A glutamate on an exposed loop stood out at this site, held by a tryptophan and two arginines of the starting antibody Fv. It belongs to the photolyase/cryptochrome alpha/beta domain of cryptochrome DASH from Natronomonas pharaonis. All structures and binding effects here are model predictions, and experiments might show something different.

Target: DTAVVWFRDDLRVTDNPTLADAVAAAETVIPVYTFDPDRYTESEYGPPKTGGHRAVFRRQAVADLRASLRDRGGDLLVRSGRPATVVPELAQRAGADAVYAQTKPATEERRRAADVASALDDAGIALRQRWTHTL

Starting design: VH: QVQLVQSGAEVKKPGASVKVSCKASGYTFTEYSINWMRQAPGQGLEWMGWIKPYSGKSKYADKFQGRVTFTLDTSISTAYMELSRLRSDDTAVYYCARRLNLFGPLGYWGQGTLVTVSS VL: DVVMTQSPLSLPVTLGQPASISCRSSQSLLDPFGNNLLHWYLQKPGQSPQLLIYKASYRLSGVPDRFSGSGSGTDFTLKISRVEAEDVGVYYCMQSAHSPRTFGQGTKLEIK

Predicted structure:
């Protein structure tokens, strides 16, 4: 079995229920993070959530996550693109049975997850979500 | 320190079943799958399957589907492999193993359990 | 299943001389990250297998630096720069890129 883990804001290996579920369900786990260009495009023109300093911090957190995964024998696939494009394409190419991701309550994040779920459903792949404490 | 300690050697007649235990220590038992392999005398290694203690999910190699069952006793951190309807060509050393780390290759192996099937 | 083919199957070597073992897979062992999921094990006489090299070229801590791994995709090599008596045993390659995991036939290294 193969599972994809779509990292969102839960950029850690320890105390990560999403990652734990994937590891429990599958022999092969493929962690992925994608930088959504729409989030970064908005940071220069209005009151978006992501600014320049936040973008730098985010890249550092993703790099730290990759190092943590490598320390544990794994790796992290880092992409740039919309999650609804990147995640299903990866899951299909990898022959994944399911994609695992953090549940995020904000309206825009629920929409992103719904778009990913819809694209995965078209490919016959489940999106499984867990609430993860982000502290 | 991670250790996998297996039960002792067994001699069985054709048609019988054998159950090999694998007791884990030195780590949180539910975090890692237990893989089972065997090695017939003078032969190479053959993967039989795995069991995941957290979920109880198992996967069996096609060759053993229907004859092998993996079970657990999480209260004593022990995995079991039961092989039924034994034949003489099931004579082998059976190994349990765990990944080196969360995503790595198999890195911790039990000492092996010789199962001899003879008439 | 992915077939793993080792060469040679028997390898007599003079102490202090180099040894080289080939492993070829029927499918690429590259994962989506560009890692080669090919691993080398040594089974010394009377012992269980022990991991030497993971991901084609990474030496496990405690393994002597005379052991090195190389290769990519479908063709892999394990080298021992100077064989010592303790290196005697059967060497296996194993792939974890595809389900099920599969092993090569083994290469028996002996001192001649």
């Amino acid at each position: 079995d193969t599972a994809v883990v779509w990292f969102r804001d839960d950029l850690r290996v320890t105390d990560n229920p999403t990652l734990a579920d994937a590891v429990a369900a599958a022999e092969t786990v493929i962690p992925v993070y994608t930088f959504d260009p729409d989030r970064y495009t908005e940071s220069e023109y209005g009151p978006p959530k992501t600014g320049g300093h936040r973008a730098v911090f985010r890249r550092q957190a993703v790099a730290d996550l990759r190092a943590s995964l490598r320390d544990r024998g794994g790796d992290l696939l880092v992409r740039s693109g919309r999650p609804a494009t990147v995640v299903p394409e990866l899951a299909q190419r990898a022959g994944a049975d399911a994609v695992y991701a953090q549940t995020k309550p904000a309206t825009e994040e629920r929409r992103r997850a719904a778009d990913v779920a819809s694209a995965l459903d078209d490919a016959g792949i489940a999106l499984r979500q867990r609430w993860t404490h982000t502290l | 320190q991670v250790q996998l300690v297996q039960s002792g050697a067994e001699v069985k007649k054709p048609g019988a079943s054998v159950k090999v235990s694998c007791k884990a220590s030195g780590y949180t038992f539910t975090e890692y799958s237990i893989n089972w392999m065997r090695q017939a005398p003078g032969q190479g290694l053959e993967w039989m399957g795995w069991i995941k203690p957290y979920s109880g999910k198992s996967k069996y190699a096609d060759k053993f589907q229907g004859r092998v069952t993996f079970t657990l006793d999480t209260s004593i951190s022990t995995a079991y492999m039961e092989l039924s309807r034994l034949r003489s060509d099931d004579t082998a050393v059976y190994y349990c193993a765990r990944r080196l780390n969360l995503f790595g290759p198999l890195g911790y192996w039990g000492q092996g359990t010789l199962v001899t099937v003879s008439s | 299943d992915v077939v793993m083919t080792q060469s040679p199957l028997s390898l007599p070597v003079t102490l202090g001389q180099p040894a080289s073992i080939s492993c070829r897979s029927s499918q690429s062992l590259l994962d989506p990250f560009g890692n080669n999921l090919l691993h080398w094990y040594l089974q010394k006489p009377g012992q269980s297998p022990q991991l030497l090299i993971y991901k084609a070229s990474y030496r496990l801590s405690g393994v002597p630096d005379r052991f090195s791994g190389s290769g990519s995709g479908t063709d892999f090599t394990l080298k021992i720069s100077r064989v010592e008596a303790e290196d005697v045993g059967v060497y296996y390659c194993m792939q974890s890129a595809h389900s099920p995991r599969t092993f090569g036939q083994g290469t028996k290294l002996e001192i001649k």

Residues are numbered sequentially along each chain, not by an antibody scheme.

## Variant 1: Three changes in CDR-H2

The first variant combined heavy-chain K52L, P53A and S58T. Only the lysine had steady contacts, hydrogen-bonding to the backbone of target V23 and A26 and resting against A24. The predicted effect was slightly negative.

Leucine lay against target A25 and A26, but its side chain cannot form hydrogen bonds, which may explain the small loss.

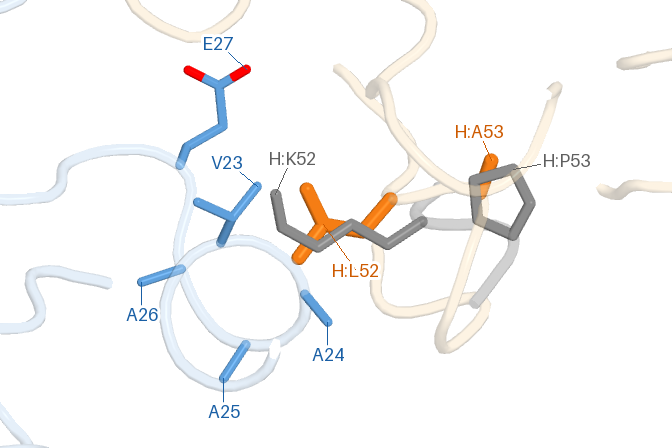
Heavy-chain K52L and P53A, with old side chains in gray, new ones in orange and target V23 through E27 in blue. Only one of the repeated predictions is pictured each time, with dashes for its possible hydrogen bonds; the text goes by what most predictions agree on, which may be fewer bonds.

## Variant 2: Serine in CDR-H3

Heavy-chain K59N and F103S came with light-chain K55Y. Heavy-chain F103 had nestled among target L19, V23, V29, L69 and R72 through G74, with a backbone hydrogen bond to R72. Heavy-chain K59 had grazed target D1, and light-chain K55 had bonded to the backbone of target G73 and G74.

Predicted affinity was far lower, and the antibody could not be placed reliably. Removing a large ring from a hydrophobic patch is a plausible cause, though the other substitutions may have contributed.

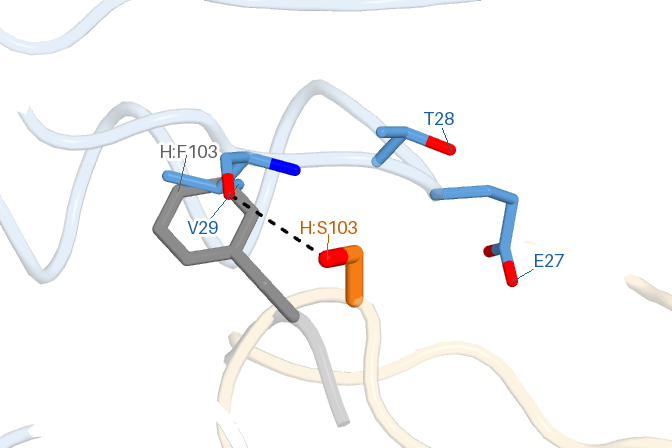
Heavy-chain F103S near target E27, T28 and V29, with the old binder overlaid on the new pose.

## Variant 3: Leucine for phenylalanine

Heavy-chain F103L replaced the same ring, alongside heavy-chain K59H and light-chain N35R. The asparagine had hydrogen-bonded to target D75. This was a poorer predicted binder.

Leucine kept the backbone bond but no longer reached target L19, V23 or L69, suggesting that size matters as well as hydrophobicity. The arginine formed a salt bridge with target D75 but approached the like-charged R70, and the histidine made no lasting contact.

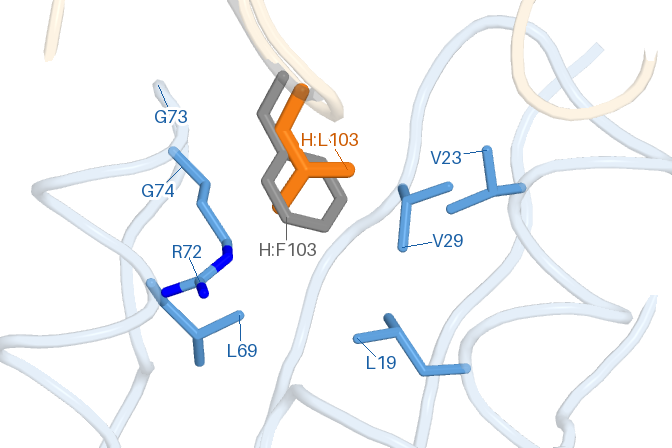
Heavy-chain F103L with target L19, V23, V29, L69 and R72 through G74.

## Variant 4: A leucine on each chain

Heavy-chain G104L and light-chain P32L replaced two marginal residues: the glycine had skimmed target R72 and G73, and the proline target I30 and L77. The modelled interaction got weaker.

Heavy-chain L104 met target G73, and light-chain L32 reached target L77, R93 and A94. However, heavy-chain W50 and K52 lost hydrogen bonds to target E27 and V23, respectively, which may have outweighed the added packing.

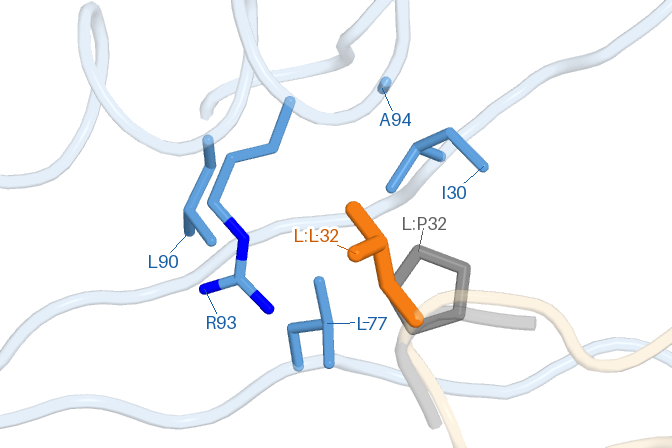
Light-chain P32L with target I30, L77, L90, R93 and A94.

## Variant 5: Two heavy-chain leucines

Heavy-chain K52L and G104L removed the backbone-binding lysine and the glycine beside target G73. The pair was predicted to be deleterious.

The leucines touched target A24 and G73, respectively, but the pose shifted and heavy-chain W50 left target E27. Heavy-chain K57 also lost its bond to target A25, so the new pose probably sacrificed useful polar contacts.

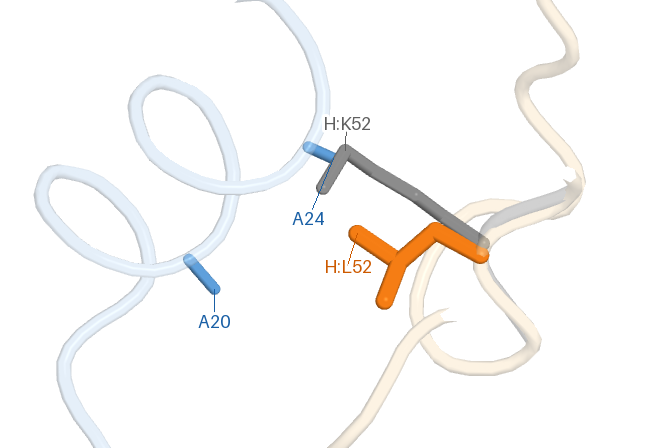
Heavy-chain K52L near target A20 and A24, with the old binder superimposed on the new pose.

## Variant 6: Moving positive charges

Heavy-chain K52L returned with Y54K and N101R on the same chain. The tyrosine had rested on target A24 and the asparagine on target R72. Predicted affinity was essentially unchanged.

Their replacements kept those partners, and the leucine touched target A24 and A25. Target E27 lost a salt bridge to light-chain R101 but gained a hydrogen bond from light-chain S99, one of several exchanges that may have balanced out.

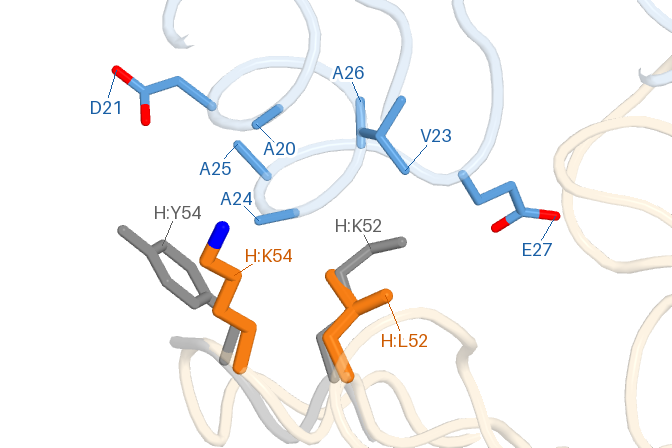
Heavy-chain K52L and Y54K with target A20, D21 and V23 through E27.

## Variant 7: Pairing CDR-H2 and CDR-L1

Here heavy-chain K52L accompanied light-chain P32L, replacing the lysine bonded to target V23 and A26 and the proline near target L77. The combination was predicted to be neutral.

Light-chain L32 again reached target L77, R93 and A94, while heavy-chain L52 touched only A24 and heavy-chain W50 let go of target E27. A gain on one chain may have cancelled a loss on the other.

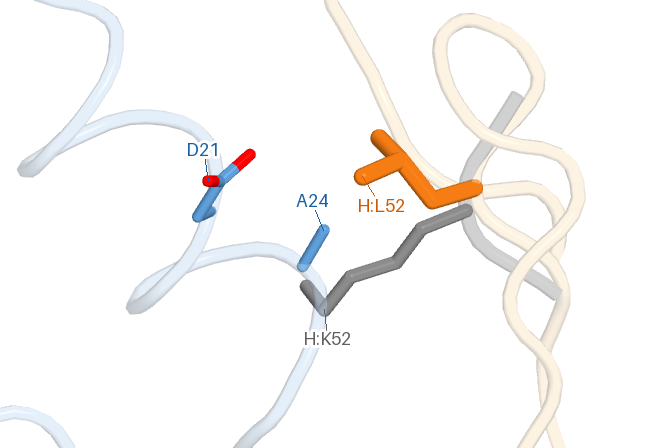
Heavy-chain K52L near target D21 and A24, with the old binder laid over the new pose.

## Variant 8: CDR-L1 alone

Light-chain P32L was next made by itself, replacing the proline that brushed target I30 and L77. Predicted affinity was higher, and this replaced the starting design as the best design so far.

Leucine packed against target L77, R93 and A94 with no contacts lost elsewhere, probably burying more nonpolar surface. By comparison, heavy-chain G104L in variant 4 and K52L in variant 7 had evidently erased this benefit.

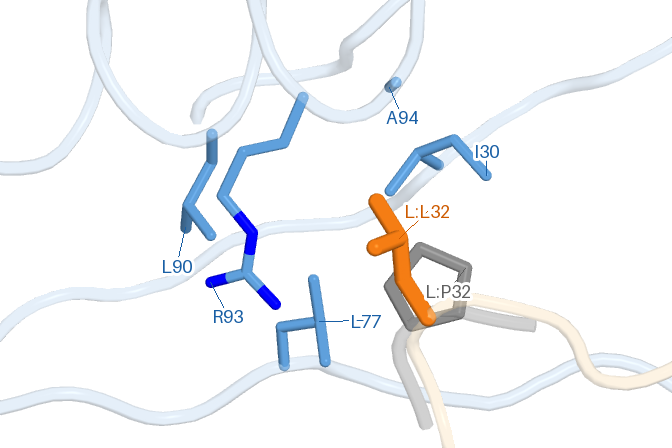
Light-chain P32L beside target I30, L77, L90, R93 and A94.

## Variant 9: Across two heavy-chain loops

Heavy-chain Y54K, N101L and G104L were added to that design. The tyrosine had grazed target A24, the asparagine had leaned on R72, and the glycine had skimmed R72 and G73. The modelled interaction stayed about as strong.

The new side chains met target A24, R72 and G73, respectively. Heavy-chain F103 slipped away from target L19 and V23, possibly offsetting any gain.

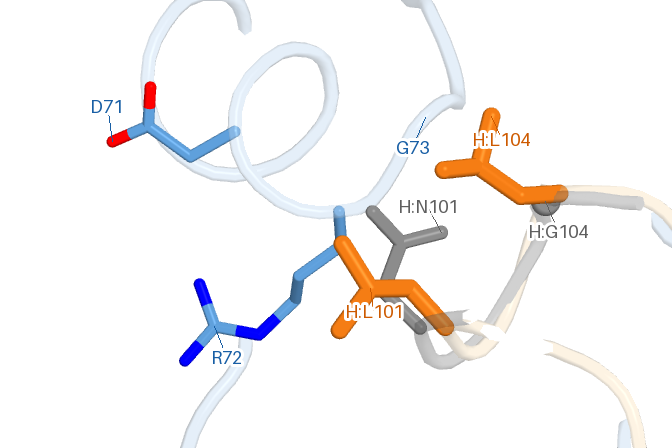
Heavy-chain N101L and G104L with target D71, R72 and G73.

## Variant 10: One change in CDR-H3

Heavy-chain N101L alone replaced the asparagine lying against target R72. The predicted effect was negligible.

Leucine took over the same contact, suggesting that this position could accept either a polar or a nonpolar side chain.

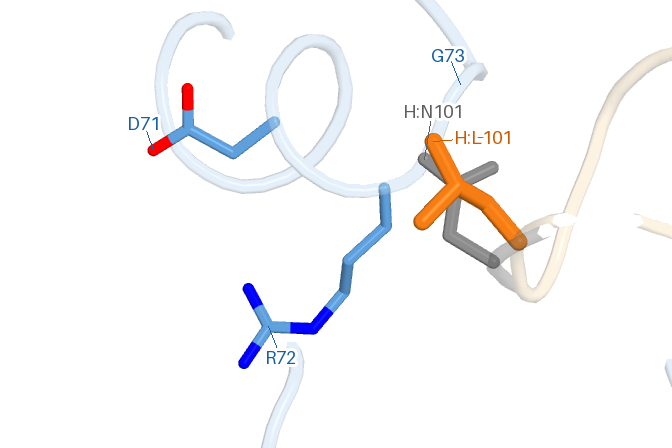
Heavy-chain N101L beside target D71, R72 and G73.

## Variant 11: A more polar CDR-H3

Heavy-chain N101D, L102E and F103H changed three residues that all touched target R72, the latter two also through backbone hydrogen bonds. The result was a far poorer predicted binder.

The acidic side chains hardly engaged the target, despite the nearby arginine, and histidine contacted only target G73 and G74. Leaving the hydrophobic patch uncovered probably contributed, as did the lost backbone bonds.

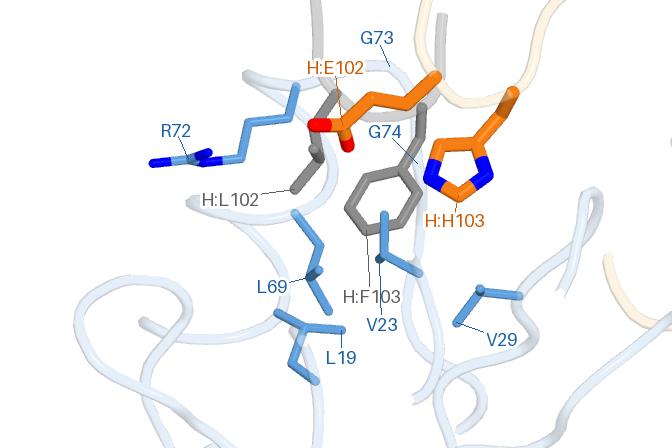
Heavy-chain F103H and L102E with target L19, V23, V29, L69 and R72 through G74.

## Variant 12: Leucine in CDR-L3

Light-chain A97L enlarged an alanine that had no stable contact with the target. It was predicted to be neutral.

Leucine found no partner either, which likely explains why little changed beyond some reshuffled heavy-chain contacts.

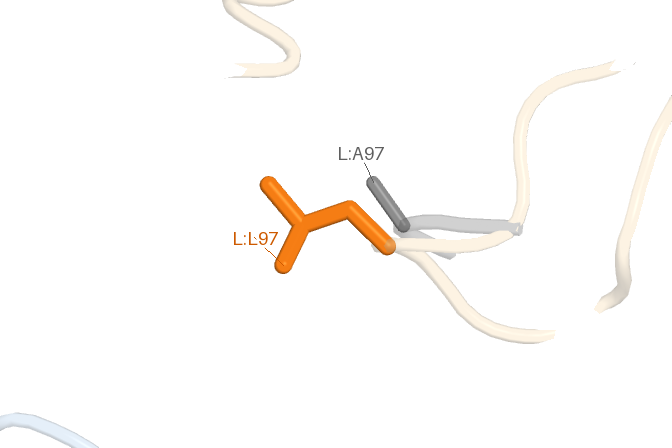
Light-chain A97L, with no target residue near enough to show.

## Variant 13: Lysine and threonine in CDR-H2

Heavy-chain Y54K and S58T replaced a tyrosine that only brushed target A24 and a serine with no steady partner. Together they were predicted to be beneficial, and both joined light-chain P32L in the best design so far.

The new lysine settled against target A24, and heavy-chain K52 gained packing with target A26, while the threonine made no steady contact. These small changes do not clearly explain the gain, and neither substitution was tested alone.

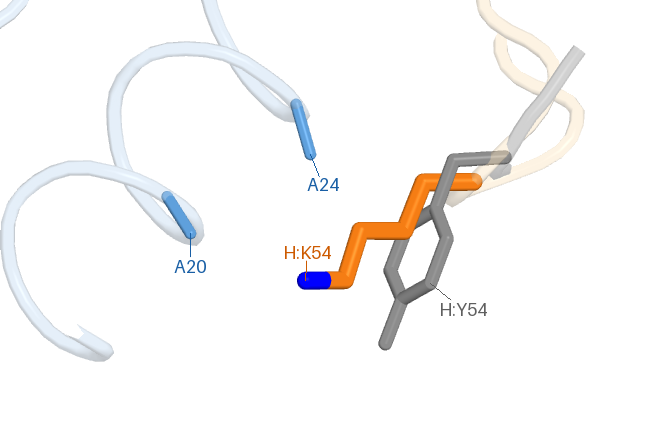
Heavy-chain Y54K with target A20 and A24.

## Variant 14: Both CDR3 loops

Heavy-chain N101L and G104L came with light-chain S96D. The asparagine now bonded to the backbone of target D71 as well as touching R72. The glycine grazed target R72 and G73, and the serine had no steady contact. The modelled interaction got slightly stronger, and all three were carried forward.

The leucines covered target R72 and G73, and heavy-chain F103 traded target L19 and V23 for P31. The aspartate had no steady partner, so the source of the small gain remained unclear.

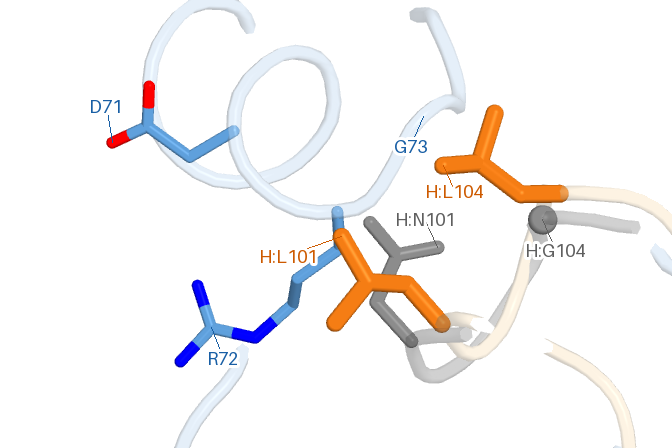
Heavy-chain N101L and G104L beside target D71, R72 and G73.

## Variant 15: Leucine and glutamine

Heavy-chain K52L was paired with heavy-chain L101Q. The lysine now had a salt bridge to target E27, besides its two backbone hydrogen bonds and packing along A24 through A26. The outgoing leucine rested on target R72. Predicted affinity was lower, and neither substitution was kept.

Glutamine still touched target R72, but heavy-chain L52 retained only packing with target A25 and A26. Heavy-chain W50 and F103 also lost their hydrogen bonds, so missing polar contacts seem the likeliest cause.

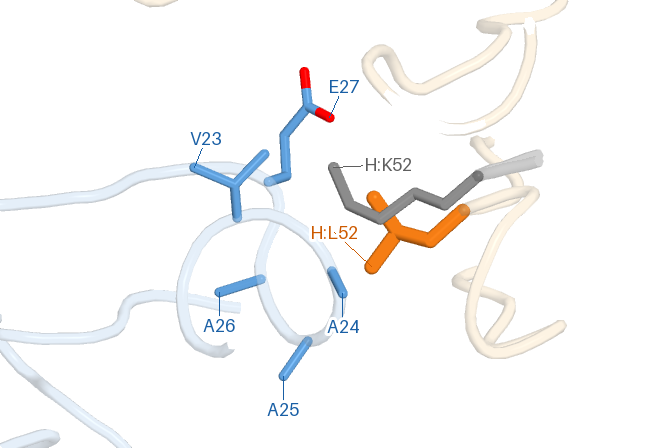
Heavy-chain K52L with target V23 through E27.

## What this target wants

The best design overall was variant 14, a far better predicted binder than the start, with a confidently modelled interface. It carried heavy-chain Y54K, S58T, N101L and G104L, plus light-chain P32L and S96D.

Final design: VH: QVQLVQSGAEVKKPGASVKVSCKASGYTFTEYSINWMRQAPGQGLEWMGWIKPKSGKTKYADKFQGRVTFTLDTSISTAYMELSRLRSDDTAVYYCARRLLLFLPLGYWGQGTLVTVSS VL: DVVMTQSPLSLPVTLGQPASISCRSSQSLLDLFGNNLLHWYLQKPGQSPQLLIYKASYRLSGVPDRFSGSGSGTDFTLKISRVEAEDVGVYYCMQDAHSPRTFGQGTKLEIK

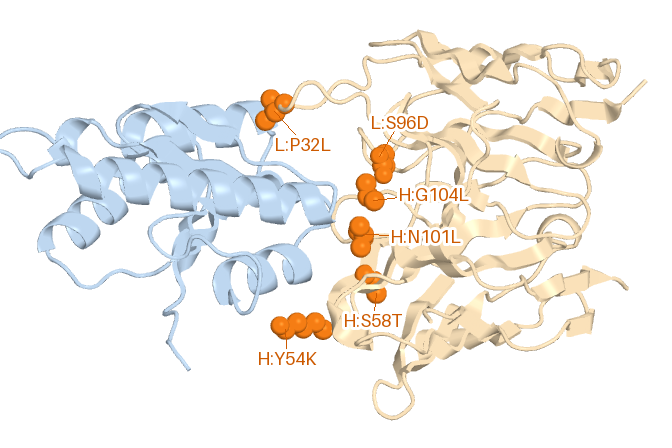
The whole final complex, with the target in pale blue, the binder in pale orange and side chains changed from the start as orange spheres.

The predictions favored a large hydrophobic ring at heavy-chain 103, against target V29, L69 and R72 through G74. They also favored leucine at light-chain 32, reaching target L77, R93 and A94 next to the broad contact made by light-chain F33. On the polar side, they preferred lysine at heavy-chain 52 to bond with the target backbone. That lysine joined heavy-chain W50 and R99 and light-chain R101 around target E27.

Heavy-chain 101 accepted asparagine or leucine, lysine at 54 and threonine at 58 helped as a pair, and leucine at 104 depended on its context. The changes to avoid, by these predictions, were a smaller or more polar residue at heavy-chain 103 and added hydrophobic packing that came at the expense of the hydrogen bonds around target E27.